# Reshaping a minibinder against serine-threonine kinase receptor-associated protein

The target, serine-threonine kinase receptor-associated protein from green plants: MRPILLKGHERPLTQVKYNREGDLLVSCAKNLQPCLWSSDDGRRIGTYEGHNGAVWTCDMTWDSDRLITGSADQTIRIWDLPTGKELFEIRHREPCRAVKLSAGERFLAATTDAFIESPPGIHIYNFAEDVSEQSATPVVAWTVPKGRITRVYWTDCNRKLITSHDGGLVRRWDVEVSRPQGLGLLAAGRVGAVFTTGGEDGYVRVHHMDLDYFTTKFF

The starting binder, 64 residues long: DKVDVEIDGHSVTFPDEREELIPELIEFLKSISAEVQDITVLPNGDFAVAFRRDGKSYILIFRR

Computed backbone of the complex, before any changes:
Amino acid sequence: MRPILLKGHERPLTQVKYNREGDLLVSCAKNLQPCLWSSDDGRRIGTYEGHNGAVWTCDMTWDSDRLITGSADQTIRIWDLPTGKELFEIRHREPCRAVKLSAGERFLAATTDAFIESPPGIHIYNFAEDVSEQSATPVVAWTVPKGRITRVYWTDCNRKLITSHDGGLVRRWDVEVSRPQGLGLLAAGRVGAVFTTGGEDGYVRVHHMDLDYFTTKFF
Amino acid sequence: DKVDVEIDGHSVTFPDEREELIPELIEFLKSISAEVQDITVLPNGDFAVAFRRDGKSYILIFRR
């Protein structure tokens, strides 16, 4: 294993992420555009320009054809990864803190910070294979208890989300497929996954232990 | 094999033992007053670490 050190970045980095193949690396930074790097030699391949605020989070598609970024500028953007072209923009009322594609890439989870009178939130979007069919309307939008959400993960074959929060708190959310009358629950079988927030059940004790476990296992 | 790392005049050599490399690297980074900002890991054990030291940000890439 041969280490490669990339030096001279003036701004704090917020996230780094390999693509699936491991030949590419994306870095996100405060007040700077995301960068694409070759993992083999550390060469900077390009940048993704358009965000007007800190870029907190990114994810890449399985085939490394698209990059998804979330920003303090209240947008999620979808980019053509090889060319750097912006393909789609989802605008929120709140800053985007975390994004994550589901396994199979049918869904995109996004979390938002508390902003003015809005609490933190979890949004789920259908993720279109063809960007011309991408919707900016979430299939699920939920508010969560106070505390900034720092990371989001899909688990259990897309049946659950795990969120990490400031102070080391970890929450687990059931993504339930159902069709409610007027509120909260939809069947996922036709258009996408919808979930009911049940993430506080048994939460305090188990999540503290799970946080220690997840923190160790994720690093 | 061995893995040699040098950051701002500080050096360390690790055995190339996959299970212990990340924890030992984190301990080294702490010992030189570096703050780890993020880590990304592949299933094959390749990883990259973003860290900040002395007002500068770095990315250290470990790939076979």

The site lies mostly near the target's N terminus. Binder strand 5 pairs with the target strand carrying I4 and L6, while binder strands 3 to 5 cover a largely hydrophobic patch of target L6, L13, V16, Y18 and L25. Around it are polar target loops at H9 to R11, N19 to G22, and S39 to D40.

Every structure and binding outcome here comes from computation, not measurement. A script makes each variant by changing two binder residues in the best design so far.

## The sheet and the target's flanking loops

Q: Binder I39 grazes target V16, and the backbone of binder F47 hydrogen-bonds to target Y18. Are I39N and F47R likely to hurt the interaction?

A: Yes, they are predicted to hurt it badly. No reliable pose emerges, so contacts cannot explain why. Replacing two hydrophobic strand residues with polar ones may destabilize the binder's fold.

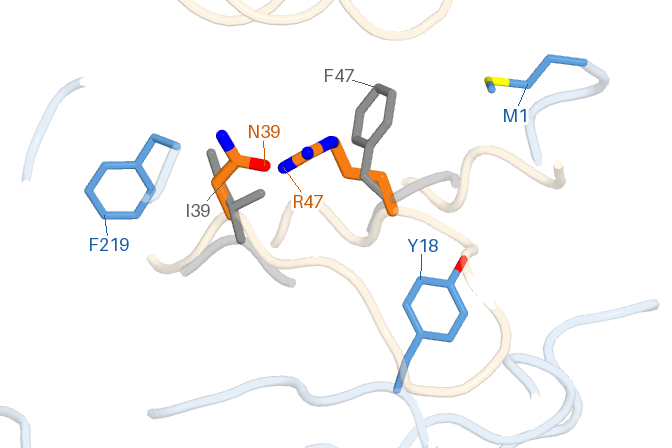
I39N and F47R laid onto the earlier pose, with old side chains gray, new ones orange, and target M1, Y18 and F219 blue. These views use one predicted model apiece and draw its polar contacts as dashes; some don't hold up in repeat predictions, and the text doesn't count them.

Q: Binder D1 has no lasting target contact, while L42 rests against target Y18 and G22. Is D1S with L42H neutral for binding?

A: No, it is predicted to be beneficial, and both changes carry forward. H42 keeps those neighbors, adds target R20 and E21, and hydrogen-bonds to the backbone of target N19, R20 and G22. A ring that both packs and bonds plausibly suits this loop, though D1S is not tested separately.

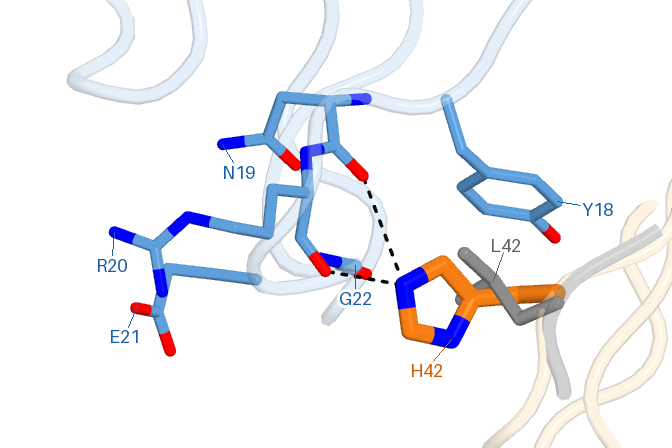
L42H beside target residues Y18 to G22.

Q: Binder V12 makes no regular target contact. S57 touches target H9 and L13, with hydrogen bonds to H9 and the R11 backbone. Do V12G and S57N strengthen the binder's hold?

A: Yes, predicted binding strengthens, making this the best design so far. N57 hydrogen-bonds to the backbone of target H9, E10 and R11, and its own backbone pairs with target G8. The amide probably reaches more of the loop than serine's hydroxyl can, although V12G may contribute.

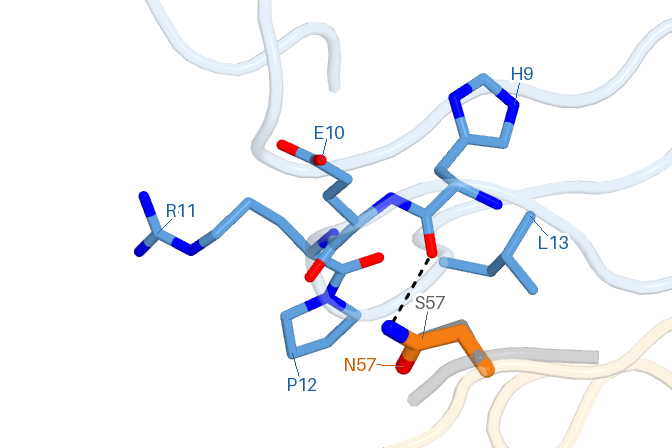
S57N beside target residues H9 to L13.

Q: Binder I59 nestles among target L6, L13, V16 and W37. Binder R63 pairs with the target R2 backbone and forms a salt bridge with target D40. Would you expect I59H and R63P to help engagement?

A: No, they should hinder it severely, and the prediction finds no convincing pose. Histidine brings polar atoms into a greasy patch, while proline removes a charge and the backbone NH used in strand pairing. Either could be responsible.

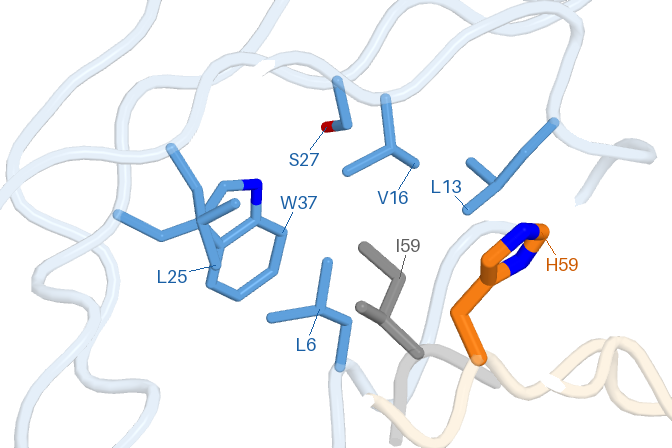
I59H among target L6, L13, V16, L25 and W37.

Q: Binder E6 only brushes target L5, while H42 grips the target from Y18 to G22. Do E6M and H42R compromise recognition?

A: Yes, predicted recognition suffers. M6 stays peripheral. R42 bonds to the backbone of target R20 and E21 but lacks histidine's bonds to N19 and G22, suggesting that a long, flexible side chain fits this loop less well.

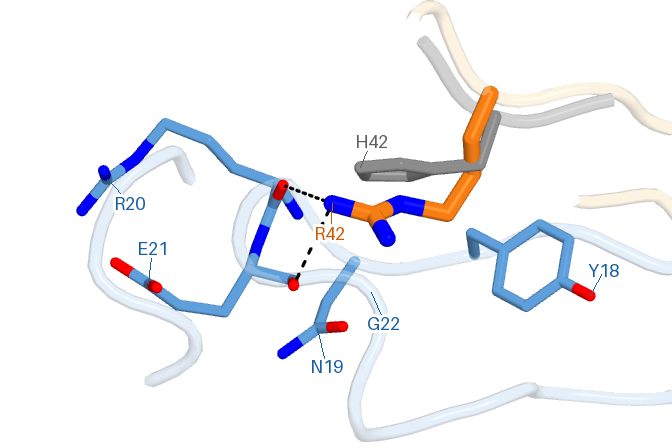
H42R beside target residues Y18 to G22.

Q: Binder G45 hardly reaches target M1, and N57 bonds along the target backbone from H9 to R11. Would ordering G45P with N57H give me a better binder?

A: No, a much worse one is predicted. P45 now leans on target M1. H57 lies against target H9 to P12 without asparagine's hydrogen bonds, and binder R52 loses target P12. The missing bonds are a likely cause, though proline may also strain strand 4.

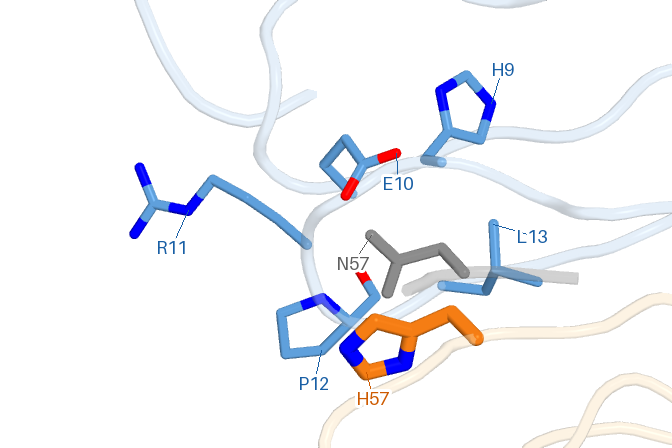
N57H beside target residues H9 to L13.

## The hydrophobic patch and its rim

Q: Binder F51 touches target L5, and I61 sits against target L6 and L25. Are F51Y and I61R likely to hurt the interaction?

A: Yes, the predicted damage is large. Y51 keeps its contact. R61 gains hydrogen bonds to the backbone of target R2, S39 and D40 but leaves L6, while binder V3 and V5 lose target P3. The new bonds probably cannot repay the cost of putting a charge in a hydrophobic position.

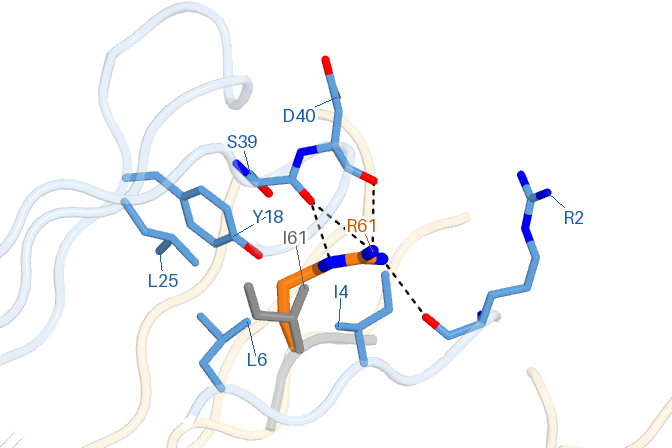
I61R among target R2, I4, L6, L25, S39 and D40.

Q: Binder D38 contacts target Q15 and V16, bonds to the V16 backbone and forms a salt bridge with target R151. Binder L60 touches target L5. Is D38T with L60V neutral?

A: No, it is predicted to be highly detrimental. T38 keeps the packing but loses both polar interactions, and the shorter V60 only skims target P3 to L5. Lost charge pairing and looser packing could each matter.

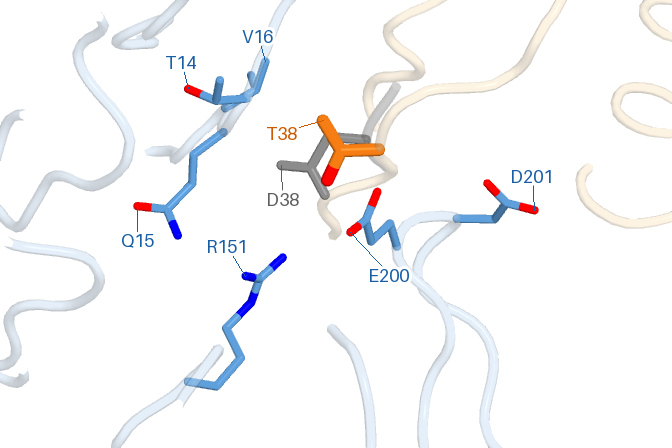
D38T near target T14, Q15, V16 and R151.

Q: Binder I22, in the helix, has no consistent target contact, and D46 in strand 4 grazes target M1 and Y18. Do I22A and D46E strengthen the hold?

A: No, predicted binding stays roughly where it was, and neither change is kept. A22 remains off the interface, and E46 only brushes target M1, Y18 and G22. A longer acid at the edge apparently changes little.

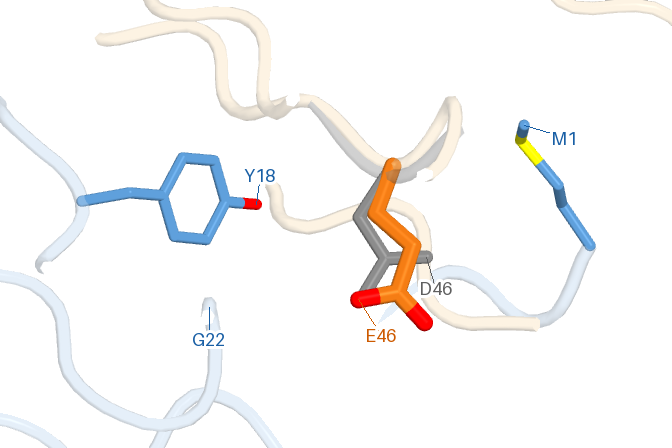
D46E near target M1, Y18 and G22.

Q: Binder I26, also in the helix, lacks a stable target contact, while Y58 lies across target L5 and K7. Would you expect I26E and Y58N to help engagement?

A: No, they are expected to hinder it. N58 makes only glancing contacts, and binder I59 loses target W37. Asparagine is probably too small to replace the ring, and a charge at position 26 might disturb the fold.

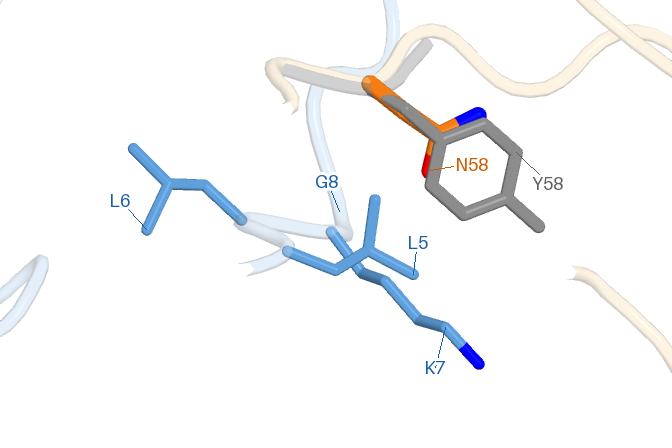
Y58N beside target residues L5 to G8.

Q: Binder D38 links to target V16 and R151, and N57 bonds to the target's H9 to R11 backbone. Do D38E and N57W compromise recognition?

A: Yes, modelled recognition falls sharply. E38 keeps the bond to target V16 but loses the salt bridge despite its unchanged charge. W57 covers target R11 to L13 and pairs with the H9 backbone, but makes no side-chain hydrogen bonds. Extra size may spoil the polar geometry at either position.

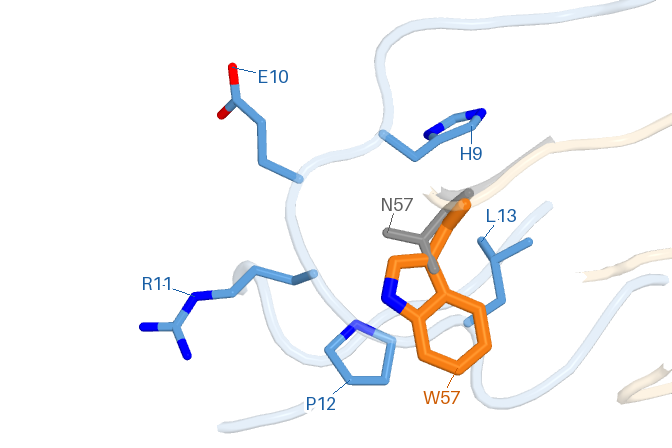
N57W beside target residues H9 to L13.

## Around strand 5 and the target's N terminus

Q: Binder F62 covers target M1 and P3. Binder R63 forms a salt bridge with target D40 but sits near the positive target R2. Would ordering F62M with R63K give me a better binder?

A: Yes, a better one is predicted, and it becomes the best design so far. M62 keeps both contacts. K63 retains the salt bridge and backbone pairing without the close approach of like charges. Binder L60 gains target P3 and I61 gains target I4, although binder V3 and V5 lose contacts. Reduced repulsion is a plausible reason, but neither change is tested alone.

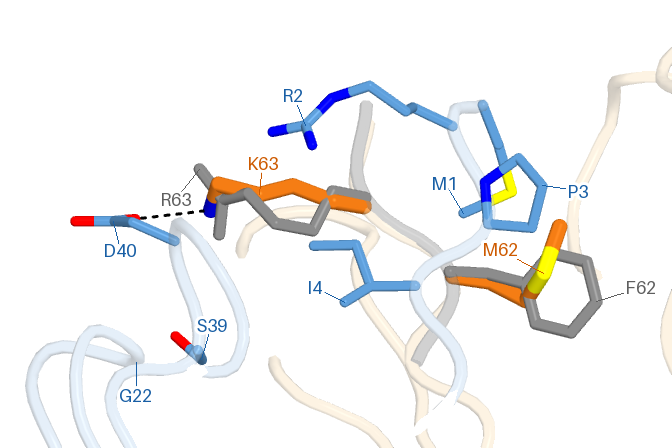
R63K and F62M near target M1, R2, P3 and D40.

Q: Binder H42 bonds to the backbone of target N19, R20 and G22, and N57 to that of target H9 and R11. Are H42L and N57S, which restore the starting residues, likely to hurt?

A: Yes, they are predicted to hurt. L42 touches target Y18 and G22 without hydrogen bonds, and S57 keeps only the bond to target R11. This suggests that loop bonding matters at one or both positions.

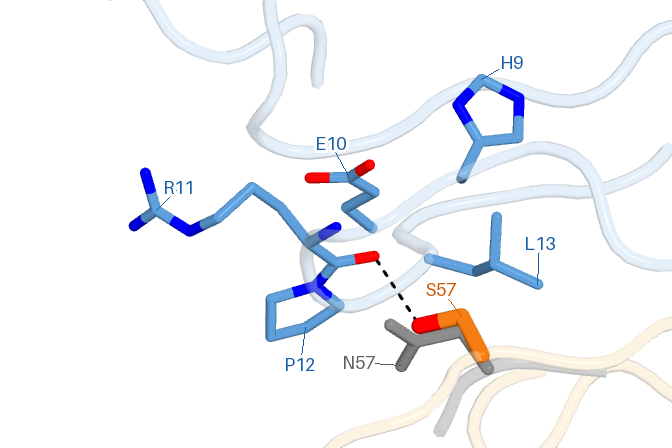
N57S beside target residues H9 to L13.

Q: Binder L60 rests on target P3 and L5, and the terminal R64 touches target M1. Is L60K with R64Y neutral?

A: No, it is very detrimental in the prediction, and the pose shifts. K60 leaves target L5 and bonds to the M1 backbone, Y64 finds no lasting contact, and binder F47 loses target M1 and Y18. Lysine may suit this nonpolar strand surface poorly, though R64Y could share the blame.

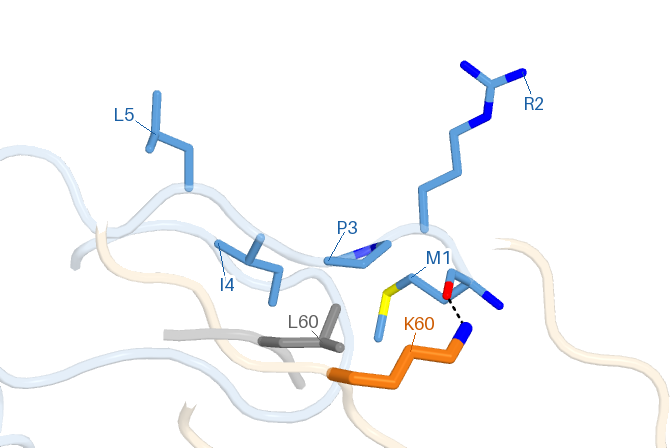
L60K beside target residues M1 to L5.

Q: Binder D4 in strand 1 skims target P3, and D16 in a loop hydrogen-bonds to the target M1 backbone. Do D4E and D16E strengthen the hold?

A: No, computed binding is about the same, so neither is kept. E4 remains marginal, E16 loses the hydrogen bond, and binder V3 picks up target M1. That bond seems dispensable, or easily compensated.

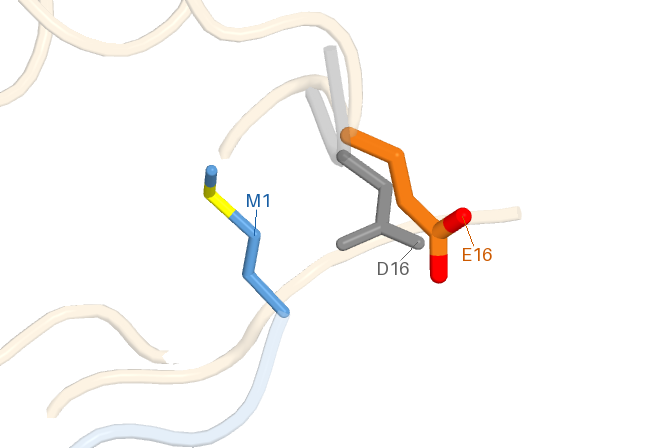
D16E near target M1.

Q: Binder L21 in the helix scarcely meets target M1, which binder R64 rests against. Would you expect L21K and R64E to help engagement?

A: No, they are predicted to hinder it. K21 now contacts target M1, but E64 largely lets go of it, and binder I61 loses target I4. These small shifts offer no clear explanation.

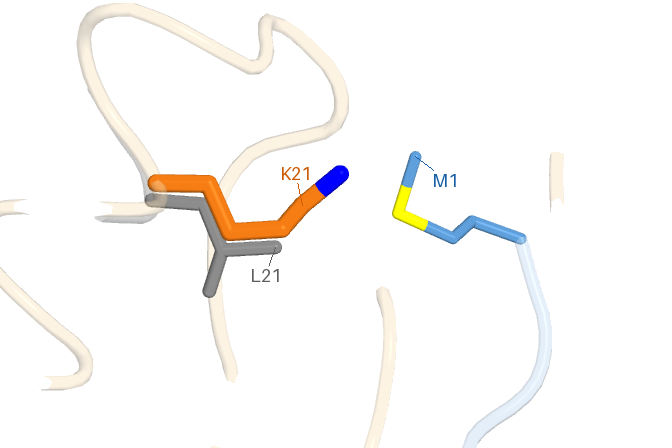
L21K near target M1.

## The whole interface

The overall best design carries D1S, V12G, L42H, S57N, F62M and R63K: SKVDVEIDGHSGTFPDEREELIPELIEFLKSISAEVQDITVHPNGDFAVAFRRDGKNYILIMKR

It is predicted to bind far better than the starting design, with a confidently modelled interface.

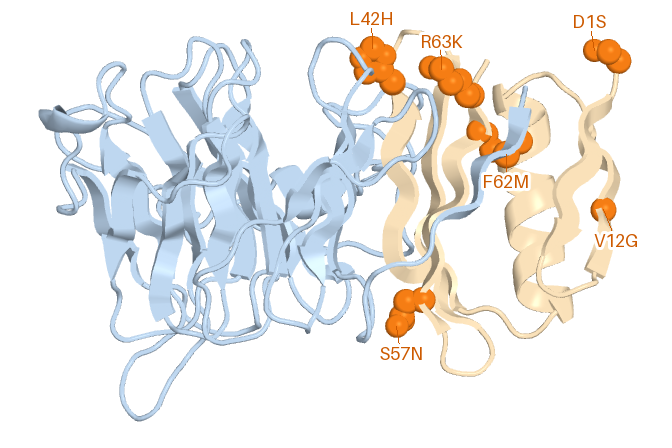
The final complex, with the target pale blue, the binder pale orange, and side chains that differ from the start as orange spheres.

## What this target wants

Because the changes come in pairs, preferences at single positions are inferences. The predictions favor a binder whose strand 5 pairs with the target backbone at R2, I4 and L6. They favor hydrophobic side chains at binder 59 and 61 against the patch around target L6, and substantial ones, such as tyrosine at 58 and leucine at 60, over target L5.

Around that center, they favor polar groups with a suitable reach: histidine at binder 42 for the target's N19 to G22 loop, asparagine at 57 for its H9 to R11 loop, and aspartate at 38 for its R151. Lysine at binder 63, alongside methionine at 62, serves target D40 without crowding target R2.

The predictions disfavor variants with polar or charged residues at binder 59 to 61, bulky rings at 57, prolines in the strands, or polar replacements for binder I39 and F47 together. Lengthening peripheral acids brings no predicted gain.